# Mutating a minibinder against a death-on-curing family toxin

The target was a type II toxin-antitoxin system death-on-curing family toxin from Flavonifractor.

Target sequence: MIWVTAEDVVAIHSRIIQVSGGIDGLRDRAGLEAAIAAPLQSFGGEDLFPTDIEKIARIGFGLASNHAFIDGNKRIGDNVQ

Starting binder sequence: MTFEDKLFELAKKPENRNATLGNMVAKFLAPFKDLIKINELNLKMAKEDAKDPELKEDAETKIEVYEEVIKELKEEQQ

Here is the predicted structure of the unmutated complex.
């Protein structure tokens, strides 16, 4: 499975903001990078999220939880700031 | 069609108007993945976070979002 970079997620987020409105901007790059890296973590040589579906769910959850962007962290059209 | 054009057209679709950032990322990682199942896993994760008092308020907001997204996705399957 091909994984995303921080730049890929920023591009996706920026296009979402262009359609939905809201403030485009990355507030916390470390939070973004943590959300991207968390699904790929292993301990003792074992993946914490061994399946593709679990990895995809985990990055989505981390993006919603880490609040890395000014707007659009949870839903398209979510402008709660 | 370029990557950027695909993103823009995908974000404009009515069925994606209430999508999460995570769901849009999921469509680029695995376009045939079941978004309902992915959001059900997210809901389960949020419910576990709700047991921690430090995470509870944020987790309850995420539960509301995931429940509404699951409802909308199931309605699209009519």
């Amino acid at each position: 499975m091909i994984w995303v970079t921080a730049e890929d997620v920023v591009a996706i987020h920026s296009r979402i903001i262009q359609v939905s409105g809201g403030i485009d901007g990355l507030r916390d790059r470390a939070g973004l990078e943590a959300a991207i890296a968390a699904p790929l973590q292993s301990f003792g040589g074992e993946d914490l999220f061994p399946t593709d579906i679990e990895k995809i769910a985990r990055i989505g959850f981390g993006l919603a939880s880490n609040h890395a962007f000014i707007d659009g962290n949870k839903r398209i059209g979510d402008n709660v700031q | 069609m370029t990557f950027e054009d695909k993103l823009f057209e995908l974000a404009k679709k009515p069925e994606n108007r209430n999508a999460t950032l995570g769901n849009m990322v999921a469509k680029f990682l695995a376009p045939f993945k079941d978004l309902i199942k992915i959001n059900e896993l997210n809901l389960k994760m949020a419910k576990e976070d709700a047991k921690d008092p430090e995470l509870k308020e944020d987790a309850e907001t995420k539960i509301e979002v995931y429940e509404e997204v699951i409802k909308e996705l199931k309605e699209e399957q009519q």

All structures were computer models, and the effects on binding were predicted from them rather than measured.

1. The first mutant changed binder alanine 19 to serine and leucine 21 to aspartate, and it came out behind the starting design in the prediction. Both mutations made helix 2 more polar. Neither binder could be placed reliably on the target, so no contacts explained the difference.

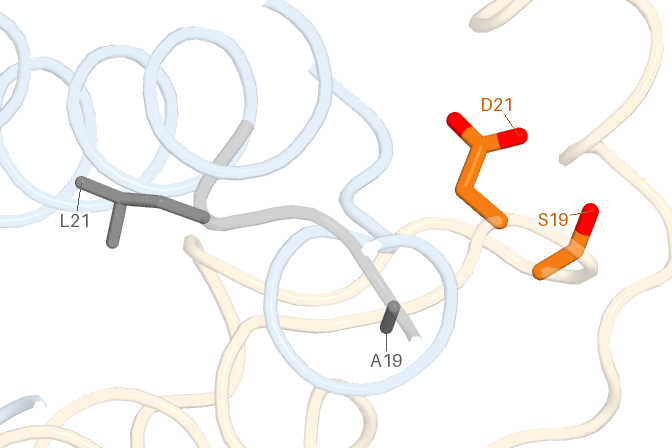
Leucine 21 to aspartate and alanine 19 to serine, with the old binder overlaid on the new pose, old side chains gray and new ones orange; target residues, otherwise blue, were too distant to draw. In every panel, a dashed line is a polar contact in that particular model; only those that persist from model to model count as bonds in the text.

2. Changing binder alanine 19 to glycine in helix 2 and alanine 30 to leucine in a loop was predicted to weaken binding. Glycine may have destabilized the helix, but the binding geometry remained too uncertain to interpret.

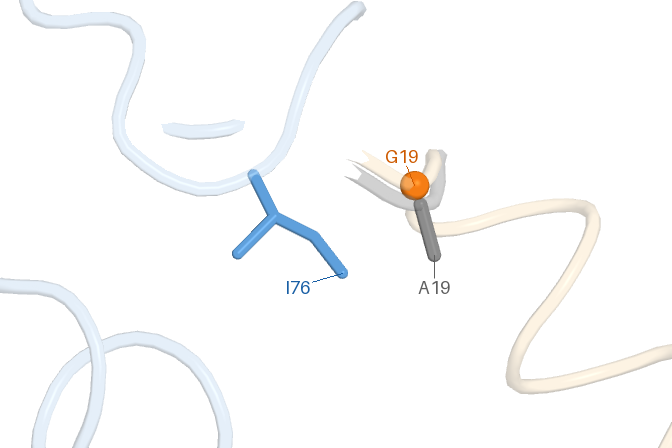
Alanine 19 to glycine, with target Ile76.

3. Mutating binder phenylalanine 8 to arginine, aspartate 49 to glycine and valine 69 to leucine was predicted to be harmful. These positions lay in helices 1, 3 and 4, respectively. Without a dependable model of the complex, the loss could not be traced to any of them.

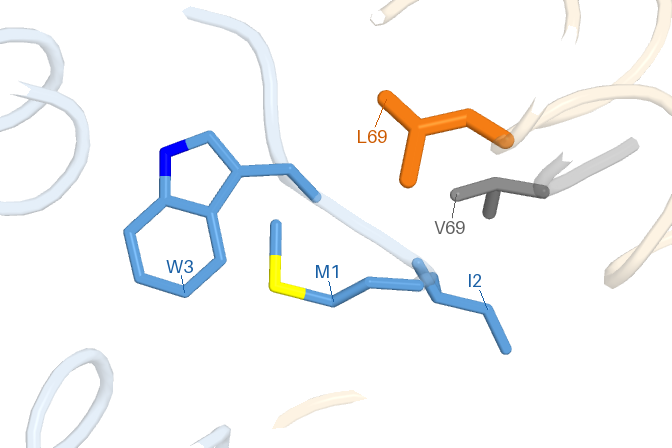
Valine 69 to leucine, with target Met1, Ile2 and Trp3 and the old binder overlaid on the new pose.

4. A mutant combining glutamate 4 to isoleucine, leucine 7 to glutamate and valine 25 to tyrosine fell behind the starting design in the prediction. It moved a negative charge along binder helix 1 and added a large ring to helix 2, but its position on the target was still unresolved.

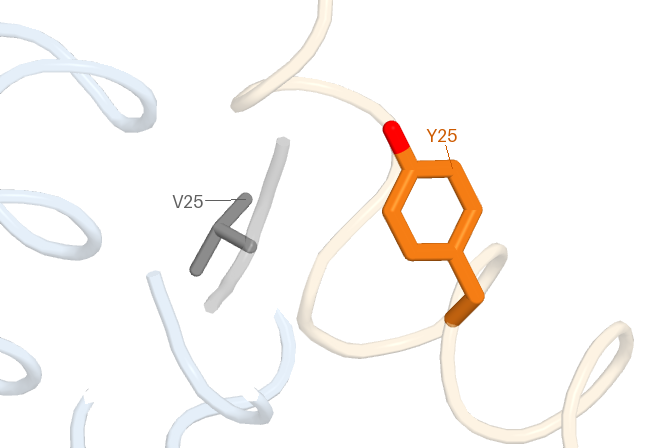
Valine 25 to tyrosine, with the old binder overlaid on the new pose and no target residue near enough to draw.

5. Binding was predicted to weaken on changing binder methionine 24 to isoleucine and isoleucine 38 to phenylalanine. These mutations reshaped hydrophobic side chains in helices 2 and 3, again without yielding trustworthy contacts.

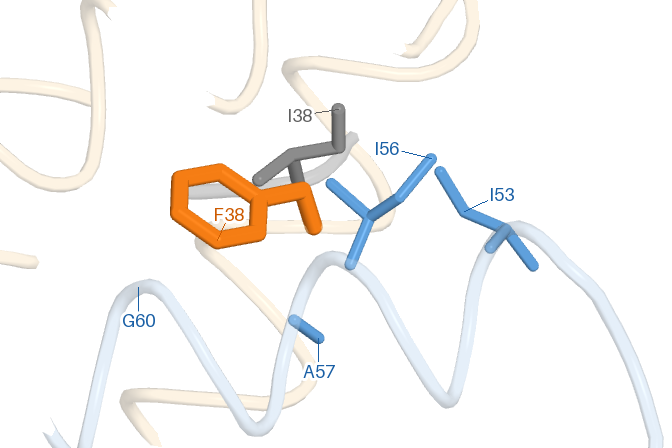
Isoleucine 38 to phenylalanine, with target Ile53, Ile56, Ala57 and Gly60.

6. The pairing of leucine 21 to tryptophan with methionine 45 to serine was predicted to be harmful. Adding bulk to binder helix 2 and removing it from helix 3 produced no well-defined complex, and the starting sequence remained the best design so far.

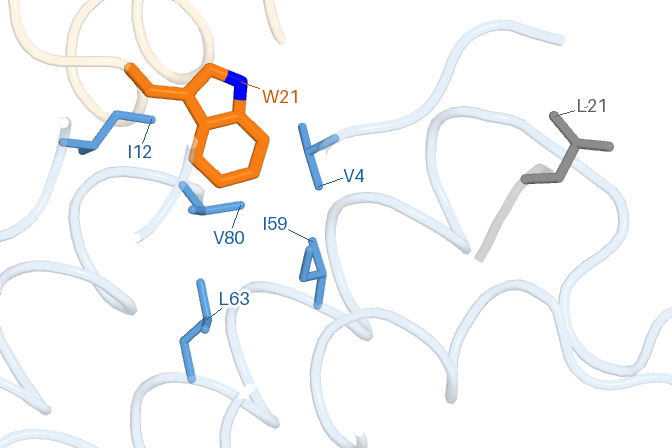
Leucine 21 to tryptophan, with target Val4, Ile12, Ile59, Leu63 and Val80 and the old binder overlaid on the new pose.

7. Changing binder phenylalanine 28 to arginine and asparagine 42 to phenylalanine was predicted to strengthen binding greatly. The binder now took up a well-defined position. Its Arg28, in helix 2, lay against target Asp8 and formed a salt bridge with it, while its Phe42, in helix 3, rested on target Ala57, Gly60 and Phe61. Both suited their surroundings: a positive charge met a carboxylate, and a ring covered a stretch of helix where small residues presumably left room beside another aromatic. Their separate contributions were unknown, and both were carried forward.

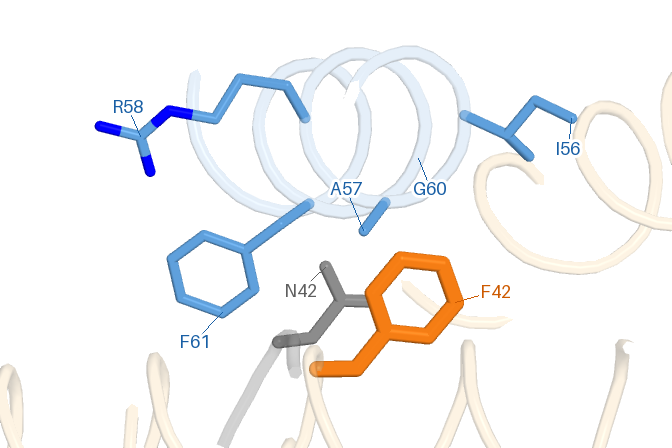
Asparagine 42 to phenylalanine, with target Ile56, Ala57, Arg58, Gly60 and Phe61.

8. Mutating threonine 20 to valine and alanine 26 to isoleucine, both in binder helix 2, left predicted binding about the same. Val20 touched target Ile16 as threonine had, and Ile26 pressed against target Ile56, which alanine had only grazed. Binder Ile38 gained contact with target Ile53, but binder Val25 lost target Ile59, so gains and losses may have cancelled. Neither mutation was kept.

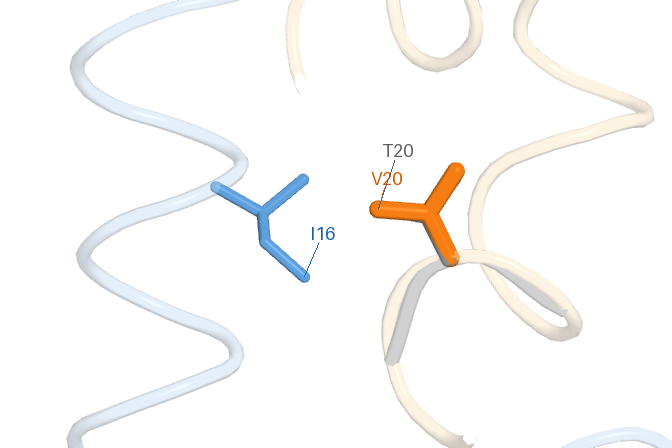
Threonine 20 to valine, with target Ile16.

9. The mutant carrying threonine 2 to serine, leucine 10 to isoleucine and threonine 20 to isoleucine came out ahead in the prediction. Binder positions 2, in a loop, and 10, in helix 1, had no consistent target contact before or after. Ile20 only brushed target Ile16, against which threonine had packed. The contacts did not explain the gain, but all three mutations joined the best design so far.

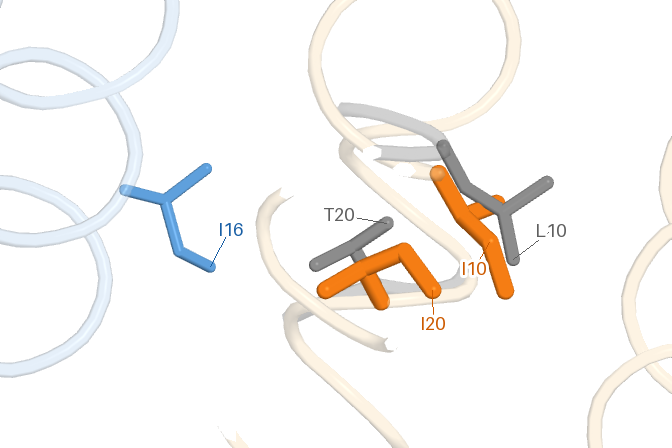
Threonine 20 to isoleucine and leucine 10 to isoleucine, with target Ile16.

10. Changing binder isoleucine 20 to valine and phenylalanine 42 to asparagine was predicted to weaken binding. Val20 made fuller contact with target Ile16, whereas Asn42 kept target Phe61 but lost Ala57 and Gly60. The small polar amide was probably a poor substitute for the ring on this nonpolar patch, although the accompanying mutation prevented a firm assignment. Both were discarded.

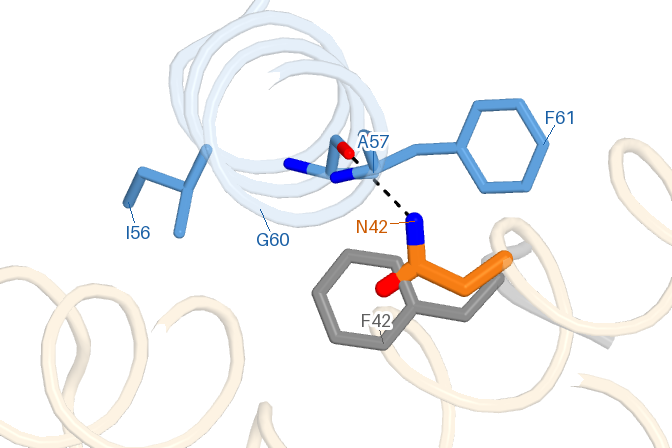
Phenylalanine 42 to asparagine, with target Ile56, Ala57, Gly60 and Phe61.

11. Valine 25 to glutamine and leucine 29 to serine, in binder helix 2, were together predicted to be very harmful. Val25 had nestled among target Val4, Val9, Ile59 and Leu63; glutamine lost Val9 and hydrogen-bonded to the backbone of target Gly60. Leu29 had contacted target Trp3, Val4 and Ile56; serine retained only Ile56 of these and hydrogen-bonded to the backbone of target Ile2. The new bonds apparently could not repay the lost packing and the cost of removing water from polar groups.

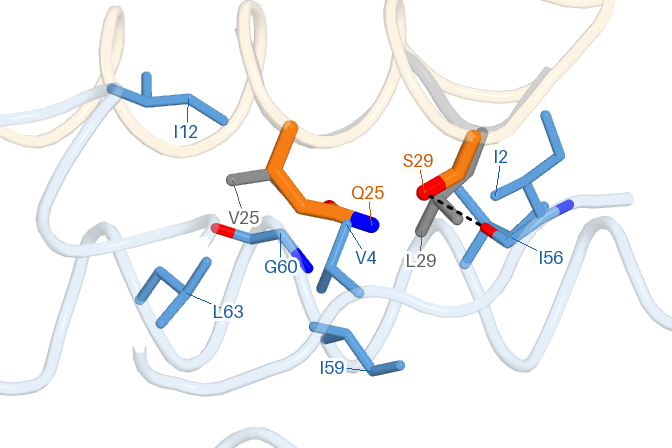
Valine 25 to glutamine and leucine 29 to serine, with target Ile2, Val4, Ile12, Ile56, Ile59, Gly60 and Leu63.

12. The prediction put leucine 29 to alanine with phenylalanine 42 to tryptophan far behind the best design so far. Binder Ala29, like serine before it, failed to reach target Trp3 and Val4, suggesting that this position needed length as well as hydrophobicity. Binder Trp42 preserved the contacts of phenylalanine and added a hydrogen bond to the backbone of target Ala57. However, binder Met45 lost its contact with that alanine, so the larger ring may also have carried a cost.

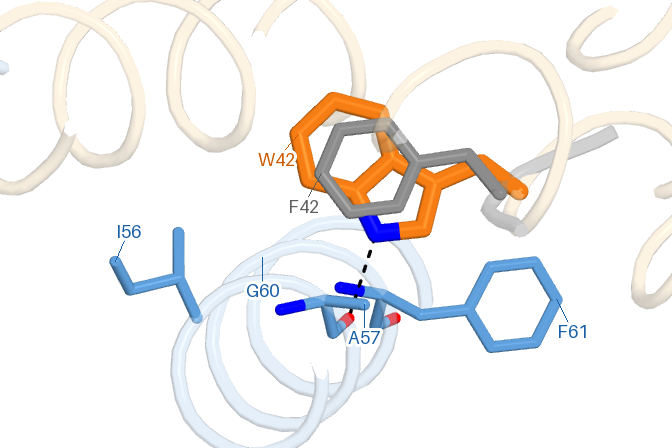
Phenylalanine 42 to tryptophan, with target Ile56, Ala57, Gly60 and Phe61.

13. Mutating binder lysine 12 to asparagine, alanine 19 to tyrosine and isoleucine 20 to valine was predicted to weaken binding sharply. Position 12, in helix 1, still only skimmed target Ser20, while Tyr19 and Val20 turned glancing contacts with target Ala64 and Ile16, respectively, into closer packing. Nearby, binder Asn18 exchanged its hydrogen bond to target His67 for one to the backbone of target Asn66. That rearrangement may have outweighed the added packing.

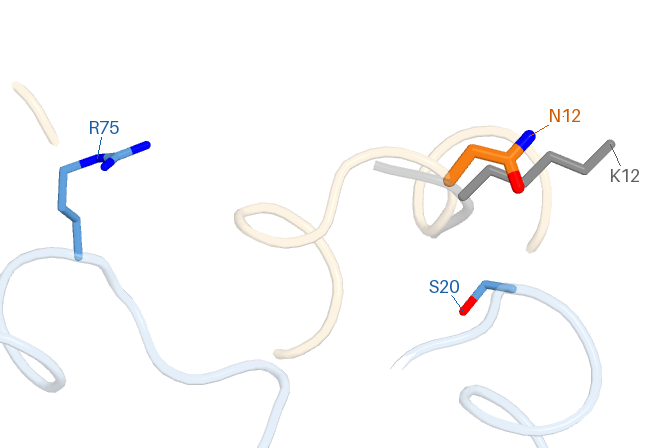
Lysine 12 to asparagine, with target Ser20 and Arg75.

14. The combination of phenylalanine 8 to histidine, alanine 19 to serine and aspartate 34 to valine was predicted to be highly harmful. Binder Phe8 had lain against target Arg15, Ile16 and Val19, binder Ala19 had grazed target Ala64, and Asp34 in binder helix 3 had contacted target Ile53. The mutant could no longer be positioned reliably. Losing the hydrophobic phenyl ring was a plausible cause, though not one tested alone.

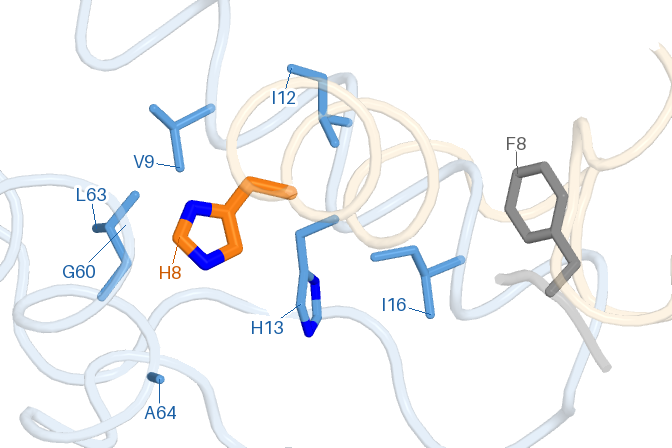
Phenylalanine 8 to histidine, with the mutant overlaid on the earlier design's pose and target Val9, Ile12, His13, Ile16, Gly60, Leu63 and Ala64 drawn.

15. With leucine 21 to phenylalanine and alanine 30 to valine, the binder came out behind in the prediction. Phe21 kept the contacts of leucine with target Val9, Ile12, His13, Ile16 and Phe69 and added Leu63, while Val30 sat more firmly against target Ile56. Binder Val25 and Arg28 also reached target Ile12, and binder Ile38 reached target Ile53. Yet the hydrogen bond from binder Asn18 to target His67 was lost, perhaps because the extra bulk shifted helix 2.

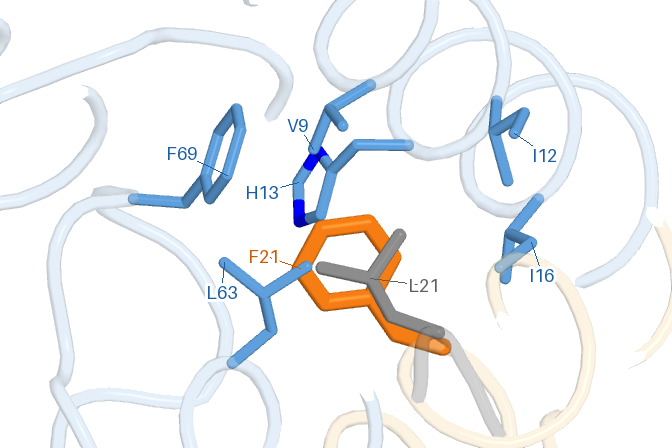
Leucine 21 to phenylalanine, with target Val9, Ile12, His13, Ile16, Leu63 and Phe69.

16. Much weaker binding was predicted for arginine 17 to lysine with glycine 22 to glutamate, both in binder helix 2. Arg17 had touched target Asp71 and hydrogen-bonded to the backbone of target Ser20. Lysine instead formed a salt bridge with Asp71, bonded to the backbone of target Gly21 and contacted target Ile16, Ile17 and Gly72. Glu22 pressed against target Gly60, where glycine had barely met Gly60 and Leu63. Binder Leu21 lost target Val9 and Phe69, and binder Asn18 lost its bond to target His67. Despite added packing by binder Ile20 and Ile38, a charged side chain in this narrow space may have unseated the helix.

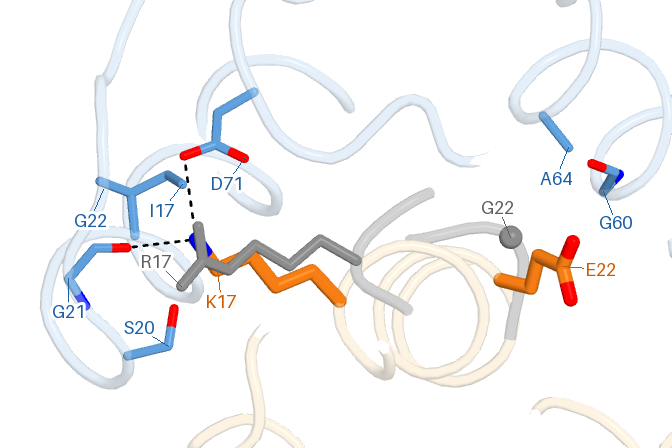
Arginine 17 to lysine and glycine 22 to glutamate, with target Ile17, Ser20, Gly21, Gly22, Gly60, Ala64 and Asp71.

17. Changing binder proline 14 to tyrosine, alanine 46 to glycine and aspartate 58 to glutamate was predicted to be very harmful. Position 14, in helix 2, lost its slight contact with target Asp71, and position 46, in helix 3, lost most of its packing against target Phe61. Glu58, in helix 4, packed against and hydrogen-bonded to target His67, which aspartate had only brushed, and binder Arg17 gained a backbone hydrogen bond to target Gly72. Poorer coverage of target Phe61, or a more flexible binder, may have outweighed these gains.

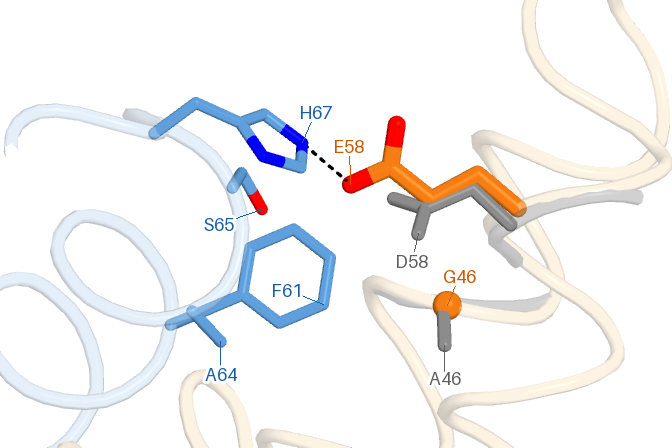
Aspartate 58 to glutamate and alanine 46 to glycine, with target Phe61, Ala64, Ser65 and His67.

Mutant 9 was the best design overall, far ahead of the start in the prediction and with a confidently modelled interface. It carried threonine 2 to serine, leucine 10 to isoleucine, threonine 20 to isoleucine, phenylalanine 28 to arginine and asparagine 42 to phenylalanine.

Final binder sequence: MSFEDKLFEIAKKPENRNAILGNMVAKRLAPFKDLIKINELFLKMAKEDAKDPELKEDAETKIEVYEEVIKELKEEQQ

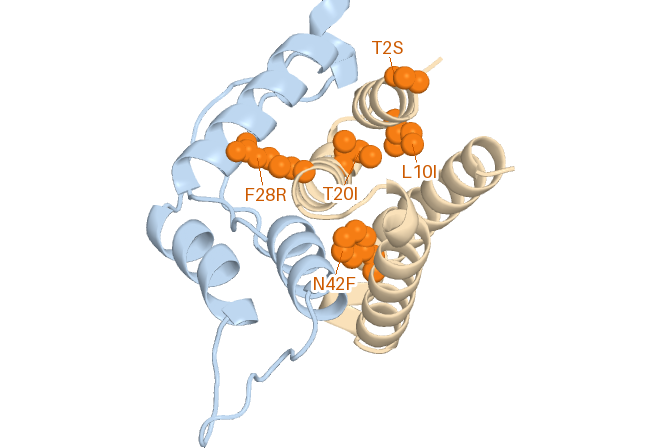
The final complex, with the target pale blue, the binder pale orange and side chains that differed from the start as orange spheres.

The predictions favored a closely fitted hydrophobic interface built on binder helices 2 and 3, although each positional preference was inferred from combined mutations. In helix 2, medium-sized nonpolar side chains (Leu21, Met24, Val25 and Leu29) covered the target surface around Val4, Val9, Ile12, Ile16, Ile56 and Leu63. In helix 3, Phe42 lay over target Ala57, Gly60 and Phe61, supported by binder Ile38, Leu41, Met45 and Ala46. Binder Phe8 extended the packing to target Val19. Polar partners completed the fit: binder Arg28 and Glu4 formed salt bridges with target Asp8 and Arg15, respectively, and binder Asn18 and Arg17 hydrogen-bonded to target His67 and the Ser20 backbone.

The predictions disfavored mutants that put smaller or more polar residues at binder positions 8, 25, 29, 42 or 46, and those that added bulk at 19, 21 or 22 and lost the bond to target His67. Preserving the existing fit was generally favored over adding contacts at its expense.